# Designing a helical minibinder against a bacterial cupin domain

The target is a cupin type-2 domain-containing protein from Aquificaceae, possibly a single domain of a longer chain. Cupins are compact β-barrels.

Target sequence: MKVNLLKVPFDESRTRHTLAYDSKEARLVVFSMPPGSEVPPHTSPSRVLLYCAKGSGEFLKGKDWIAVEEGDVVACEPLEPHGMKASTPMIVVATIAPAP

The site combines exposed strands with the loops beside them. It has a basic side, with R14, R16, H17 and R27, and a firmer nonpolar side built from V39, P40, P41 and P100, with H42 and T43 next to it. D22 and E38 supply negative charge.

The binder is a 74-residue helical minibinder.

Starting design: GAAAFPFMSEEEMEEFMREMEDFDGDSDLSEMFDRIKSFVRRMIGGSPEEIEEIAQALFSAFIEELLARRRRRR

Structure prediction before any mutation:
Amino acid sequence: MKVNLLKVPFDESRTRHTLAYDSKEARLVVFSMPPGSEVPPHTSPSRVLLYCAKGSGEFLKGKDWIAVEEGDVVACEPLEPHGMKASTPMIVVATIAPAP
Amino acid sequence: GAAAFPFMSEEEMEEFMREMEDFDGDSDLSEMFDRIKSFVRRMIGGSPEEIEEIAQALFSAFIEELLARRRRRR
């Protein structure tokens, strides 16, 4: 299966998320985020890798908000708080393994 | 995911699920979190830090529940 992660729906008024791939081994969720939007801090029992595919903003890793730009990856440990804030229009690919 | 919330009575959990029933897999995550935080403040209480921690735990579990309901979407 092929999915173009940069062609997902984008809504200028709010963050949207698209389930791009889902299996027991891995889940891929794409977040399309207008400037100023966020995905609030939360945890997962799985490992989560956050990839800034377009734009810039911040990713939360534990207690630290880390500035990110296109190309950056932040890896979060199981149960480690993570989240996102968009400074520009931003596309984030979250890889979740194993899928919950 | 029910057992992760020892700080909530069964009645409080039922009320939480009732208040959150209009959210689905396409809902605004920020709006969802704000409503969860409001619920925690009203029904459980605590310091601002405690409210935030509890809200994060509920939000985390609720997101996982919504994703489990909708394994695949087109």

In its modelled complex, a loop (G25 to D28) runs along target R14 and H17. Helix 2 places L29 near H17 and V39, and F33 on P40. Helix 3 lays Q56, F59, S60, I63, E64 and L67 across the surface from P41 to R27.

The structures here, and the verdicts on whether a mutation helps or hurts, are computed, not measured. Each mutant is built on the working design and replaces it only if binding is predicted to improve.

## 1. R72L

This mutation swaps a positive charge for a nonpolar side chain near the end of helix 3. The predicted effect is neutral, and the working design stays as it is. R72 only grazes target D22, and L72 makes no lasting contact with the target. With so little interface at stake before or after, a flat result is unsurprising.

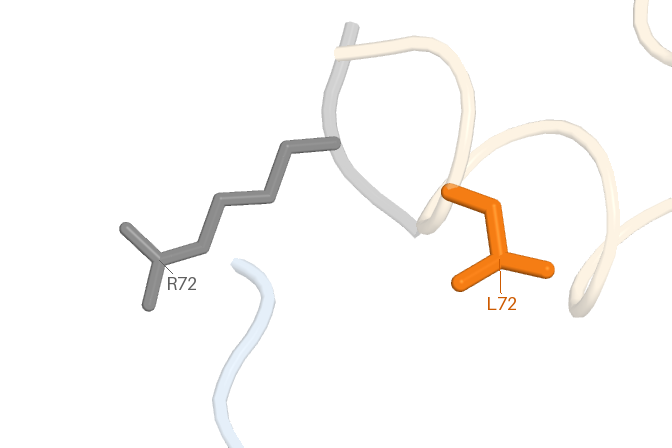
Close-up of R72L, with the old side chain in gray and the new one in orange; target residues are blue in these views, but none is close enough to be drawn here. Throughout, dashed lines are the polar contacts of just the one model drawn; the text counts only contacts that most of the models share.

## 2. F59H/S60E

These neighboring mutations sit mid-helix 3, facing the target's proline and histidine loop. The mutant is less likely to bind, by the model, and is set aside. In the working design, F59 lies against P40 and H42, while the S60 side chain hydrogen-bonds to T43, both to its side chain and to its backbone. The mutant has no reliable modelled placement, so its new contacts cannot be read. A likely factor is that histidine is more polar than phenylalanine and suits a nonpolar contact less well, but the two mutations are not separated.

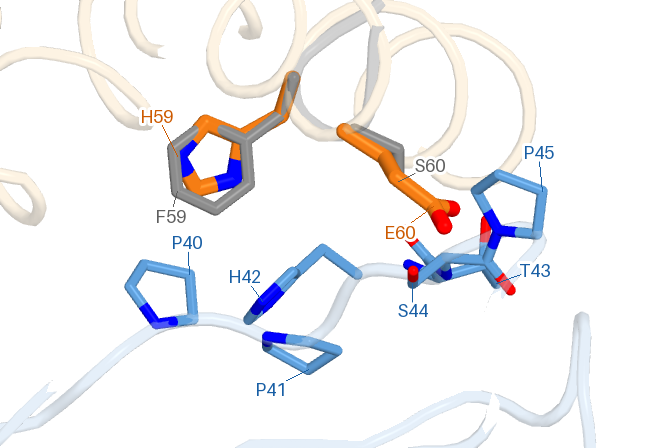
Close-up of F59H/S60E, with target residues P40, P41, H42, T43, S44 and P45.

## 3. S30A/F33M/F59Y

Two of these mutations are on helix 2 and the third is on helix 3. Together they are predicted to weaken binding, and none is kept. Beforehand, the S30 side chain hydrogen-bonds to the backbone of target E38, F33 covers P40, and F59 covers P40 and H42. The model gives no trustworthy position for the mutant. Alanine cannot make the S30 side-chain hydrogen bond, which may contribute, though the share of each mutation is unknown.

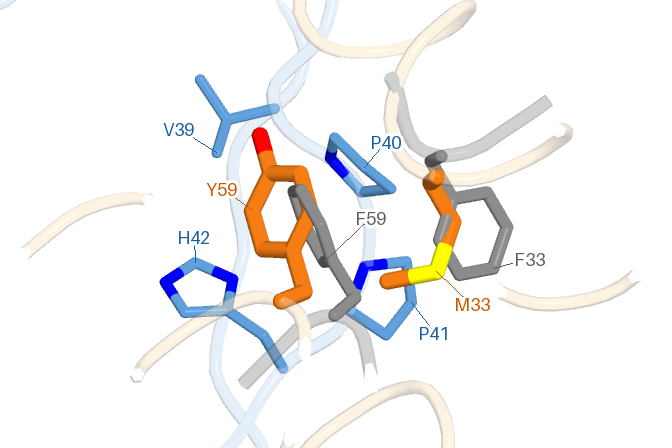
Close-up of F33M and F59Y, with target residues V39, P40, P41 and H42.

## 4. L67F

This single mutation on helix 3 replaces one nonpolar side chain with a larger, aromatic one. It is computed to be favorable, and F67 enters the working design. L67 rests on target R27, whereas F67 rests on H17. L29 loses its contact with V39 in this model, so the gain is not free. The broader aromatic surface probably suits the histidine better, and because the mutation is alone, the predicted benefit belongs to it.

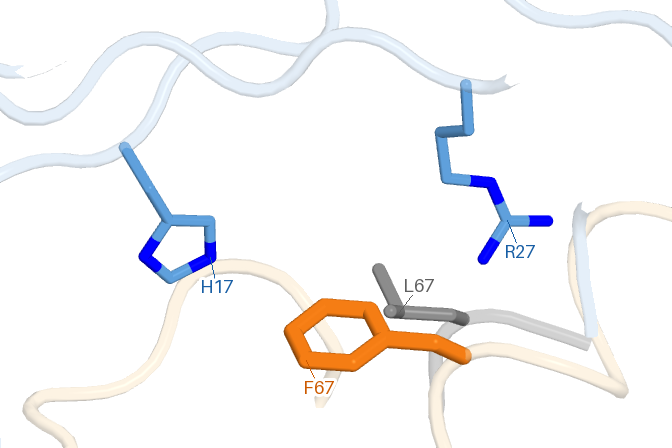
Close-up of L67F, with target residues H17 and R27.

## 5. G25E/E64Q

One mutation puts an acid in the loop before helix 2, and the other removes an acid from helix 3. The pair is predicted to strengthen binding, and both are carried forward. The backbone of residue 25 hydrogen-bonds to target H17 with either side chain. E64 touches P45 and P100, while Q64 keeps only P45. These contacts do not explain the improvement, nor do they show which mutation matters more.

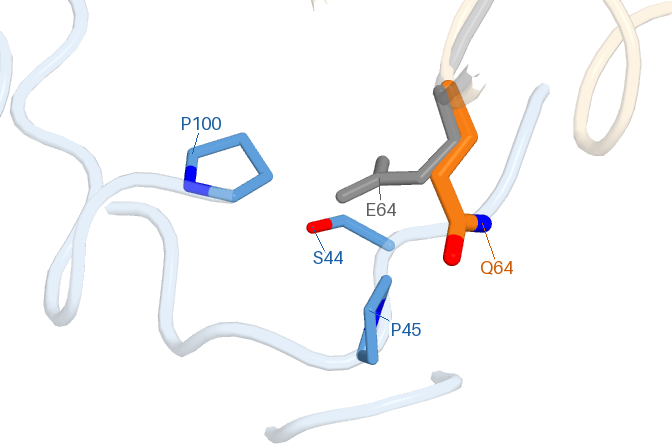
Close-up of E64Q, with target residues S44, P45 and P100.

## 6. F33Y/R70Q

Here a helix 2 phenylalanine gains a hydroxyl, and a helix 3 arginine becomes neutral. The predicted effect is negative, so the working design is unchanged. Y33 stays on P40, as F33 does, and Q70 grazes L19 where R70 has no lasting contact. The visible loss is at R69, which gives up its salt bridge with target D22, its contact with S23 and a backbone hydrogen bond with P100. Losing that opposite-charge pairing may account for part of the drop.

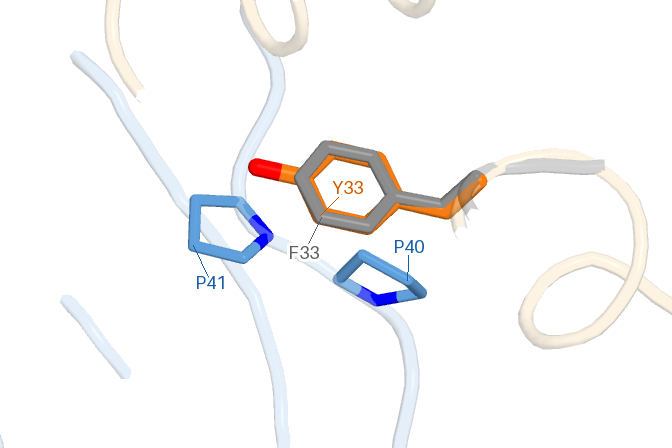
Close-up of F33Y, with target residues P40 and P41.

## 7. D26N/R70Q

The loop aspartate becomes its neutral counterpart, again alongside R70Q. The mutant is predicted to bind less well and is not adopted. The backbone of residue 26 hydrogen-bonds to target R14 before and after. On helix 3, R71 replaces R69 as the salt-bridge partner of D22 but comes close to the like-charged R27, and F67 moves from H17 to R27. Removing a negative charge beside R14 is a plausible cost, though R70Q may share the blame.

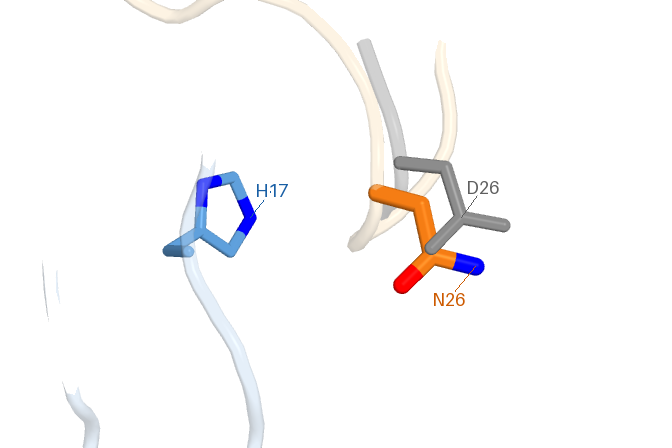
Close-up of D26N, with target residue H17.

## 8. A3K/A68D/R70Q

One mutation is in the N-terminal loop and two are on helix 3. The combination is predicted to destabilize the complex by a large margin, and the working design stands. Residue 3 has no lasting target contact either way. A68 barely reaches R27 and P100, while D68 forms a salt bridge with R27. Against that gain, R69 loses its salt bridge with D22, and R71 takes over that partner while crowding R27 with like charge. The new salt bridge evidently does not make up for the rest, but the cause cannot be pinned on one mutation.

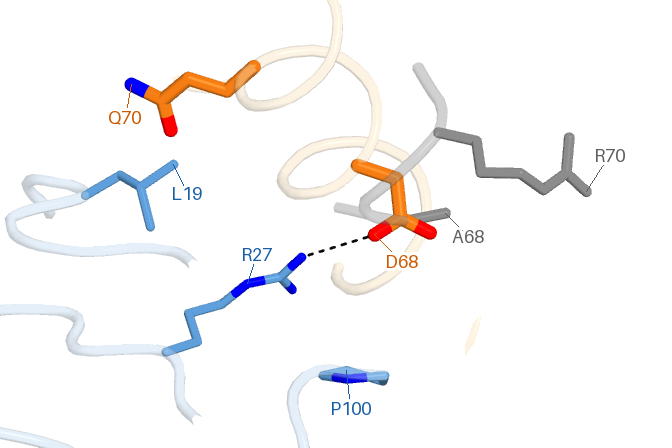
Close-up of A68D and R70Q, with target residues L19, R27 and P100.

## 9. L29R

This mutation alone places a positive charge at the start of helix 2. It is computed to be strongly unfavorable, and L29 remains. In the working design L29 sits against target V39. The model finds no dependable placement for R29. A charged side chain is a poor match for a nonpolar valine, and this is the likeliest reason for the large predicted loss.

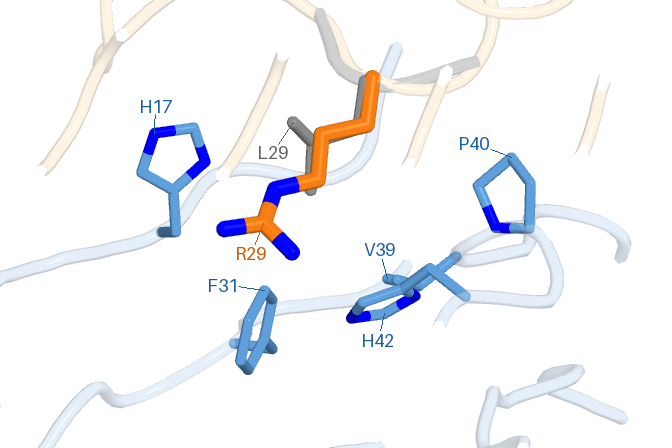
Close-up of L29R, with target residues H17, F31, V39, P40 and H42.

## 10. E25Q/F59Y/I63V

The loop acid becomes neutral, F59 gains a hydroxyl, and I63 gets shorter. Binding is predicted to be far weaker, and all three are dropped. Q25 keeps the backbone hydrogen bond to H17, and Y59 keeps P40 and H42. V63, however, no longer touches H42 as I63 does, and R69 loses D22 and S23. The smaller valine may simply fall short of H42, although three mutations together leave the main cause open.

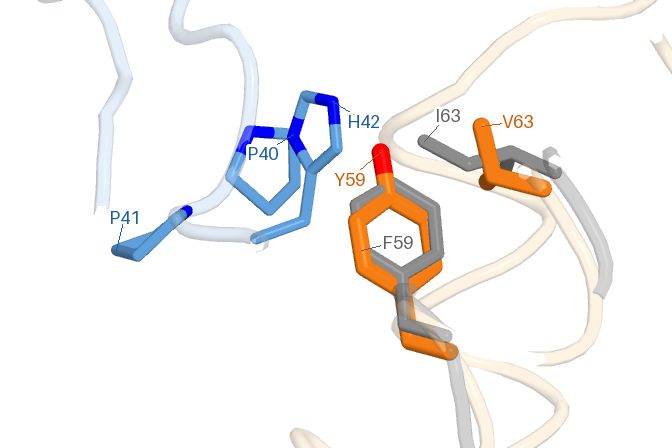
Close-up of F59Y and I63V, with target residues P40, P41 and H42.

## 11. F59V/R69H

Both mutations are on helix 3, one in its middle and one toward its end. The mutant is much less likely to bind, by the model, and neither mutation is kept. F59 covers P40 and H42; R69 forms a salt bridge with D22, hydrogen-bonds to the backbone of S23 and touches K24. No reliable arrangement emerges for the mutant. Valine offers much less surface than phenylalanine and has no ring, a probable part of the loss, but R69H is not tested separately.

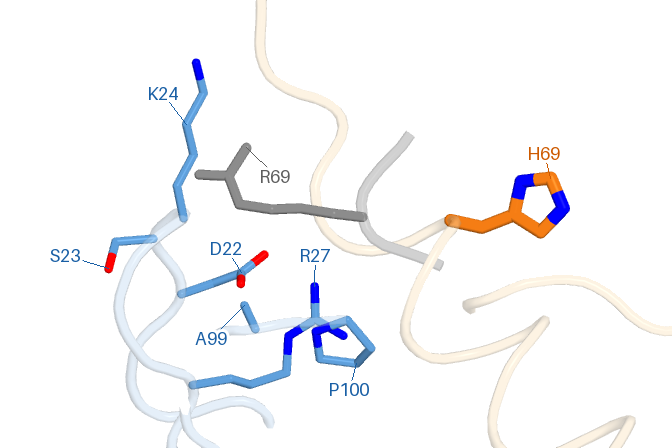
Close-up of R69H, with target residues D22, S23, K24, R27, A99 and P100.

## 12. S60G/R70Q/R71A

All three mutations are on helix 3, and two of them remove arginines. Together they are predicted to stabilize the complex, and all three join the working design. S60 gives up its hydrogen bonds to T43, and G60 only skims H42 and T43. In return, the Q70 side chain hydrogen-bonds to H17 and to the backbone of L19, A71 touches D22, and Q64 hydrogen-bonds to R27. S30 loses its bond to E38. Less positive charge near R27 may help, but the credit is shared among the three.

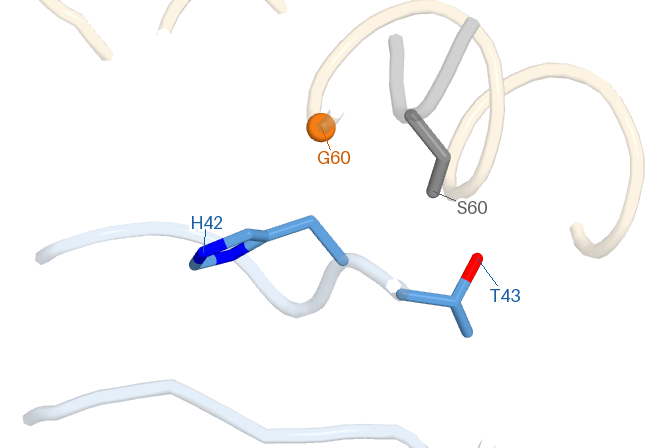
Close-up of S60G, with target residues H42 and T43.

## 13. M32I

This mutation exchanges one nonpolar side chain for another on helix 2. Predicted binding is essentially unchanged, and M32 stays. Neither side chain has a lasting contact with the target, which fits the result. R74 loses its contact with L19, with no evident penalty.

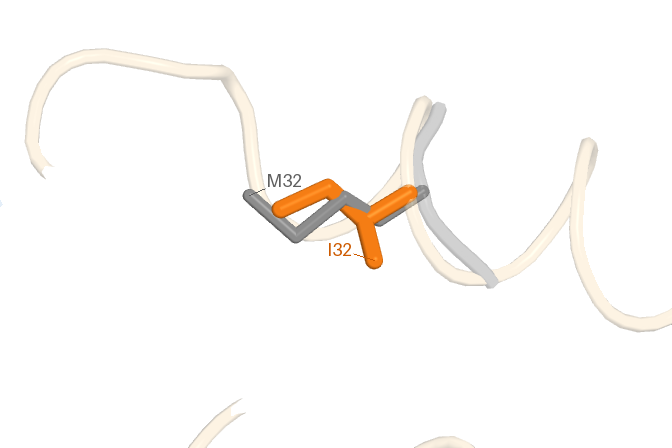
Close-up of M32I, with no target residue close enough to be drawn.

## 14. F33L

A single mutation on helix 2 trades an aromatic ring for a smaller nonpolar side chain. It is predicted to weaken binding, and F33 is retained. L33 still touches P40, but elsewhere E25 loses its backbone hydrogen bond to H17 and I63 loses H42. Leucine offers less surface to the proline, which probably makes it a weaker anchor.

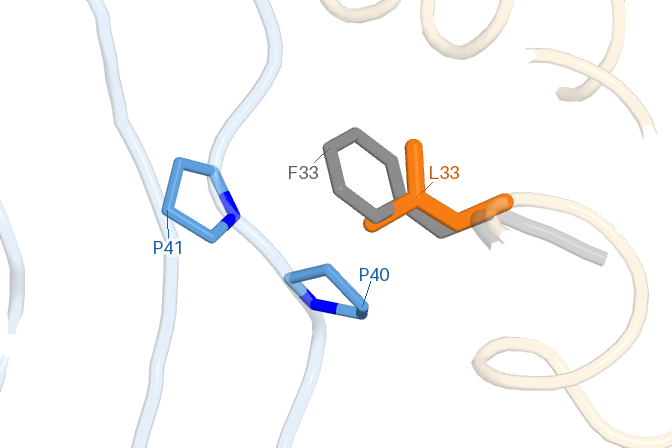
Close-up of F33L, with target residues P40 and P41.

## 15. A3K/E11R/D22G

These mutations fall in the N-terminal loop, helix 1 and the loop after it. The model sees no real difference in binding, and the working design does not change. None of the three binder positions has a lasting target contact before or after. Changes this far from the interface have little direct means of altering it.

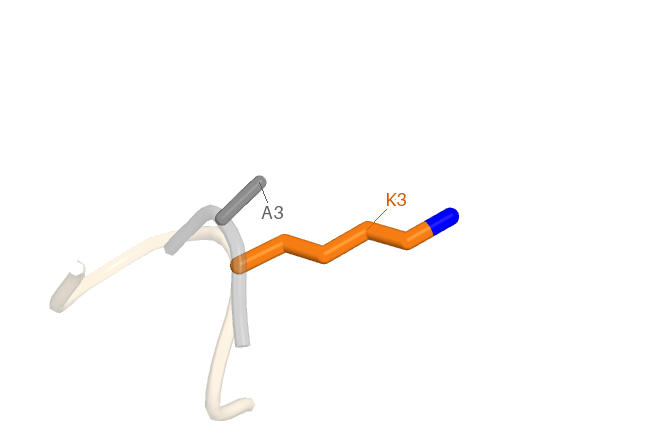
Close-up of A3K, with no target residue close enough to be drawn.

## 16. Q56K/I63S/R74M

Two mutations are on helix 3 and one is in the C-terminal tail. The predicted effect is negative, and none is carried forward. K56 keeps the contacts of Q56 with P41 and H42, and its backbone hydrogen bond with T43. S63 loses H42, M74 keeps contact with L19 but not the hydrogen bond to its backbone, and E25 loses its bond to H17. Small, polar serine is a poor substitute for isoleucine against H42, a likely contributor among the three.

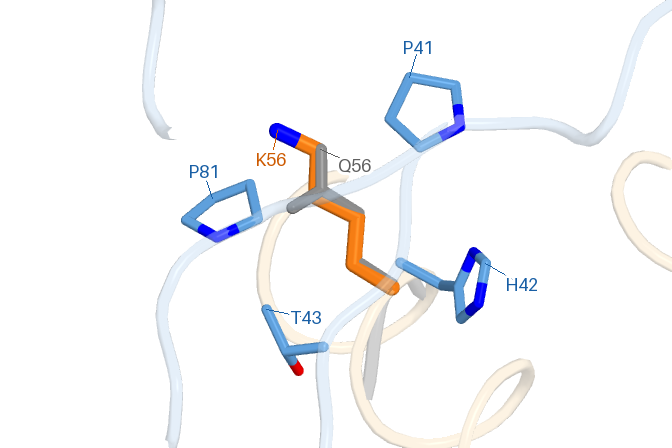
Close-up of Q56K, with target residues P41, H42, T43 and P81.

## 17. R18E/I63L/A68D

One mutation is on helix 1 and two are on helix 3. The trio is computed to be favorable, and all three are carried forward. Residue 18 has no lasting target contact either way. L63 holds H42 as I63 does, and D68 turns a glancing contact with R27 into a salt bridge. L66 now touches H17, and Q70 adds a hydrogen bond to its backbone, while A71 loses D22 and R74 no longer rests on L19. The opposite charges of D68 and R27 offer a sensible reason, although the same salt bridge accompanies a large predicted loss in A3K/A68D/R70Q, so its surroundings matter.

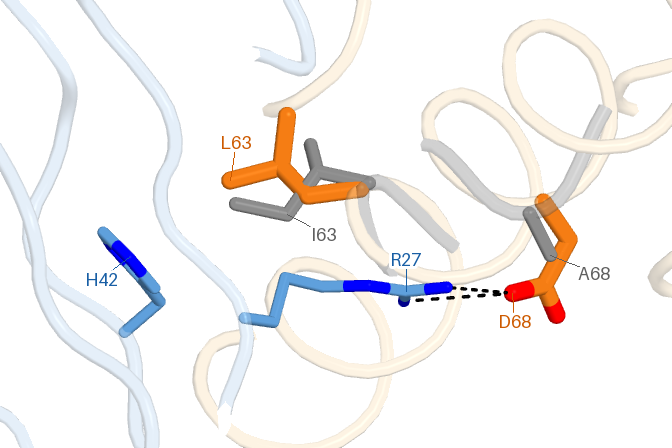
Close-up of I63L and A68D, with target residues R27 and H42.

## The final design

The last working design is the best of the run, and it is predicted to bind far better than the start. It carries R18E, G25E, S60G, I63L, E64Q, L67F, A68D, R70Q and R71A.

Final design: GAAAFPFMSEEEMEEFMEEMEDFDEDSDLSEMFDRIKSFVRRMIGGSPEEIEEIAQALFGAFLQELFDRQARRR

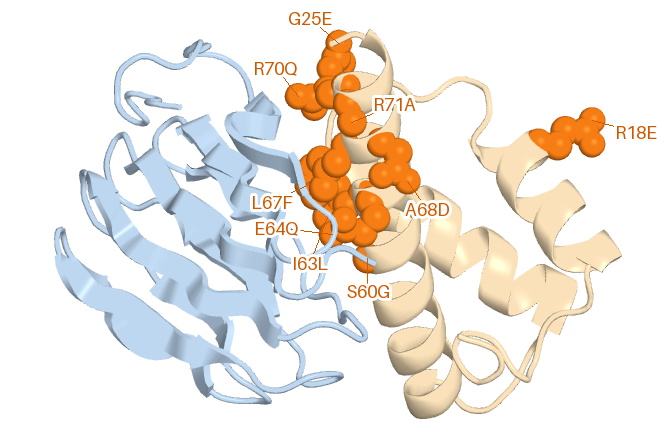
The whole final complex, with the target in pale blue, the binder in pale orange, and the side chains that differ from the start as orange spheres.

## What this target wants from a binder

The predictions favor a nonpolar core over V39, P40 and H42. Position 29 needs a nonpolar side chain, since arginine alone there is strongly unfavorable. Position 33 favors phenylalanine: leucine alone is worse, and methionine and tyrosine also appear only in weaker mutants. Position 59 follows the same pattern with histidine, tyrosine and valine, though always in combination. At position 63, isoleucine and leucine both hold H42, while mutants with valine or serine lose that contact and do worse.

Around H17 and R27, an aromatic side chain at position 67 is the clearest single gain. Acids suit the basic patches: D26 pairs with R14 in the final model, and D68 pairs with R27. Aspartate at 68 is no guarantee, however, having appeared in both a poor and a good combination. Q70 is equally dependent on context, helping only in company with S60G and R71A. The backbone bond from position 25 to H17 is worth preserving, as it disappears in two weaker mutants.

What to avoid is charge against the valine, shrinking or polar replacements in the nonpolar core, and arginines crowding R27. Positions 3, 11, 22, 32 and 72 appear tolerant of the changes tried, so they offer little leverage on predicted binding.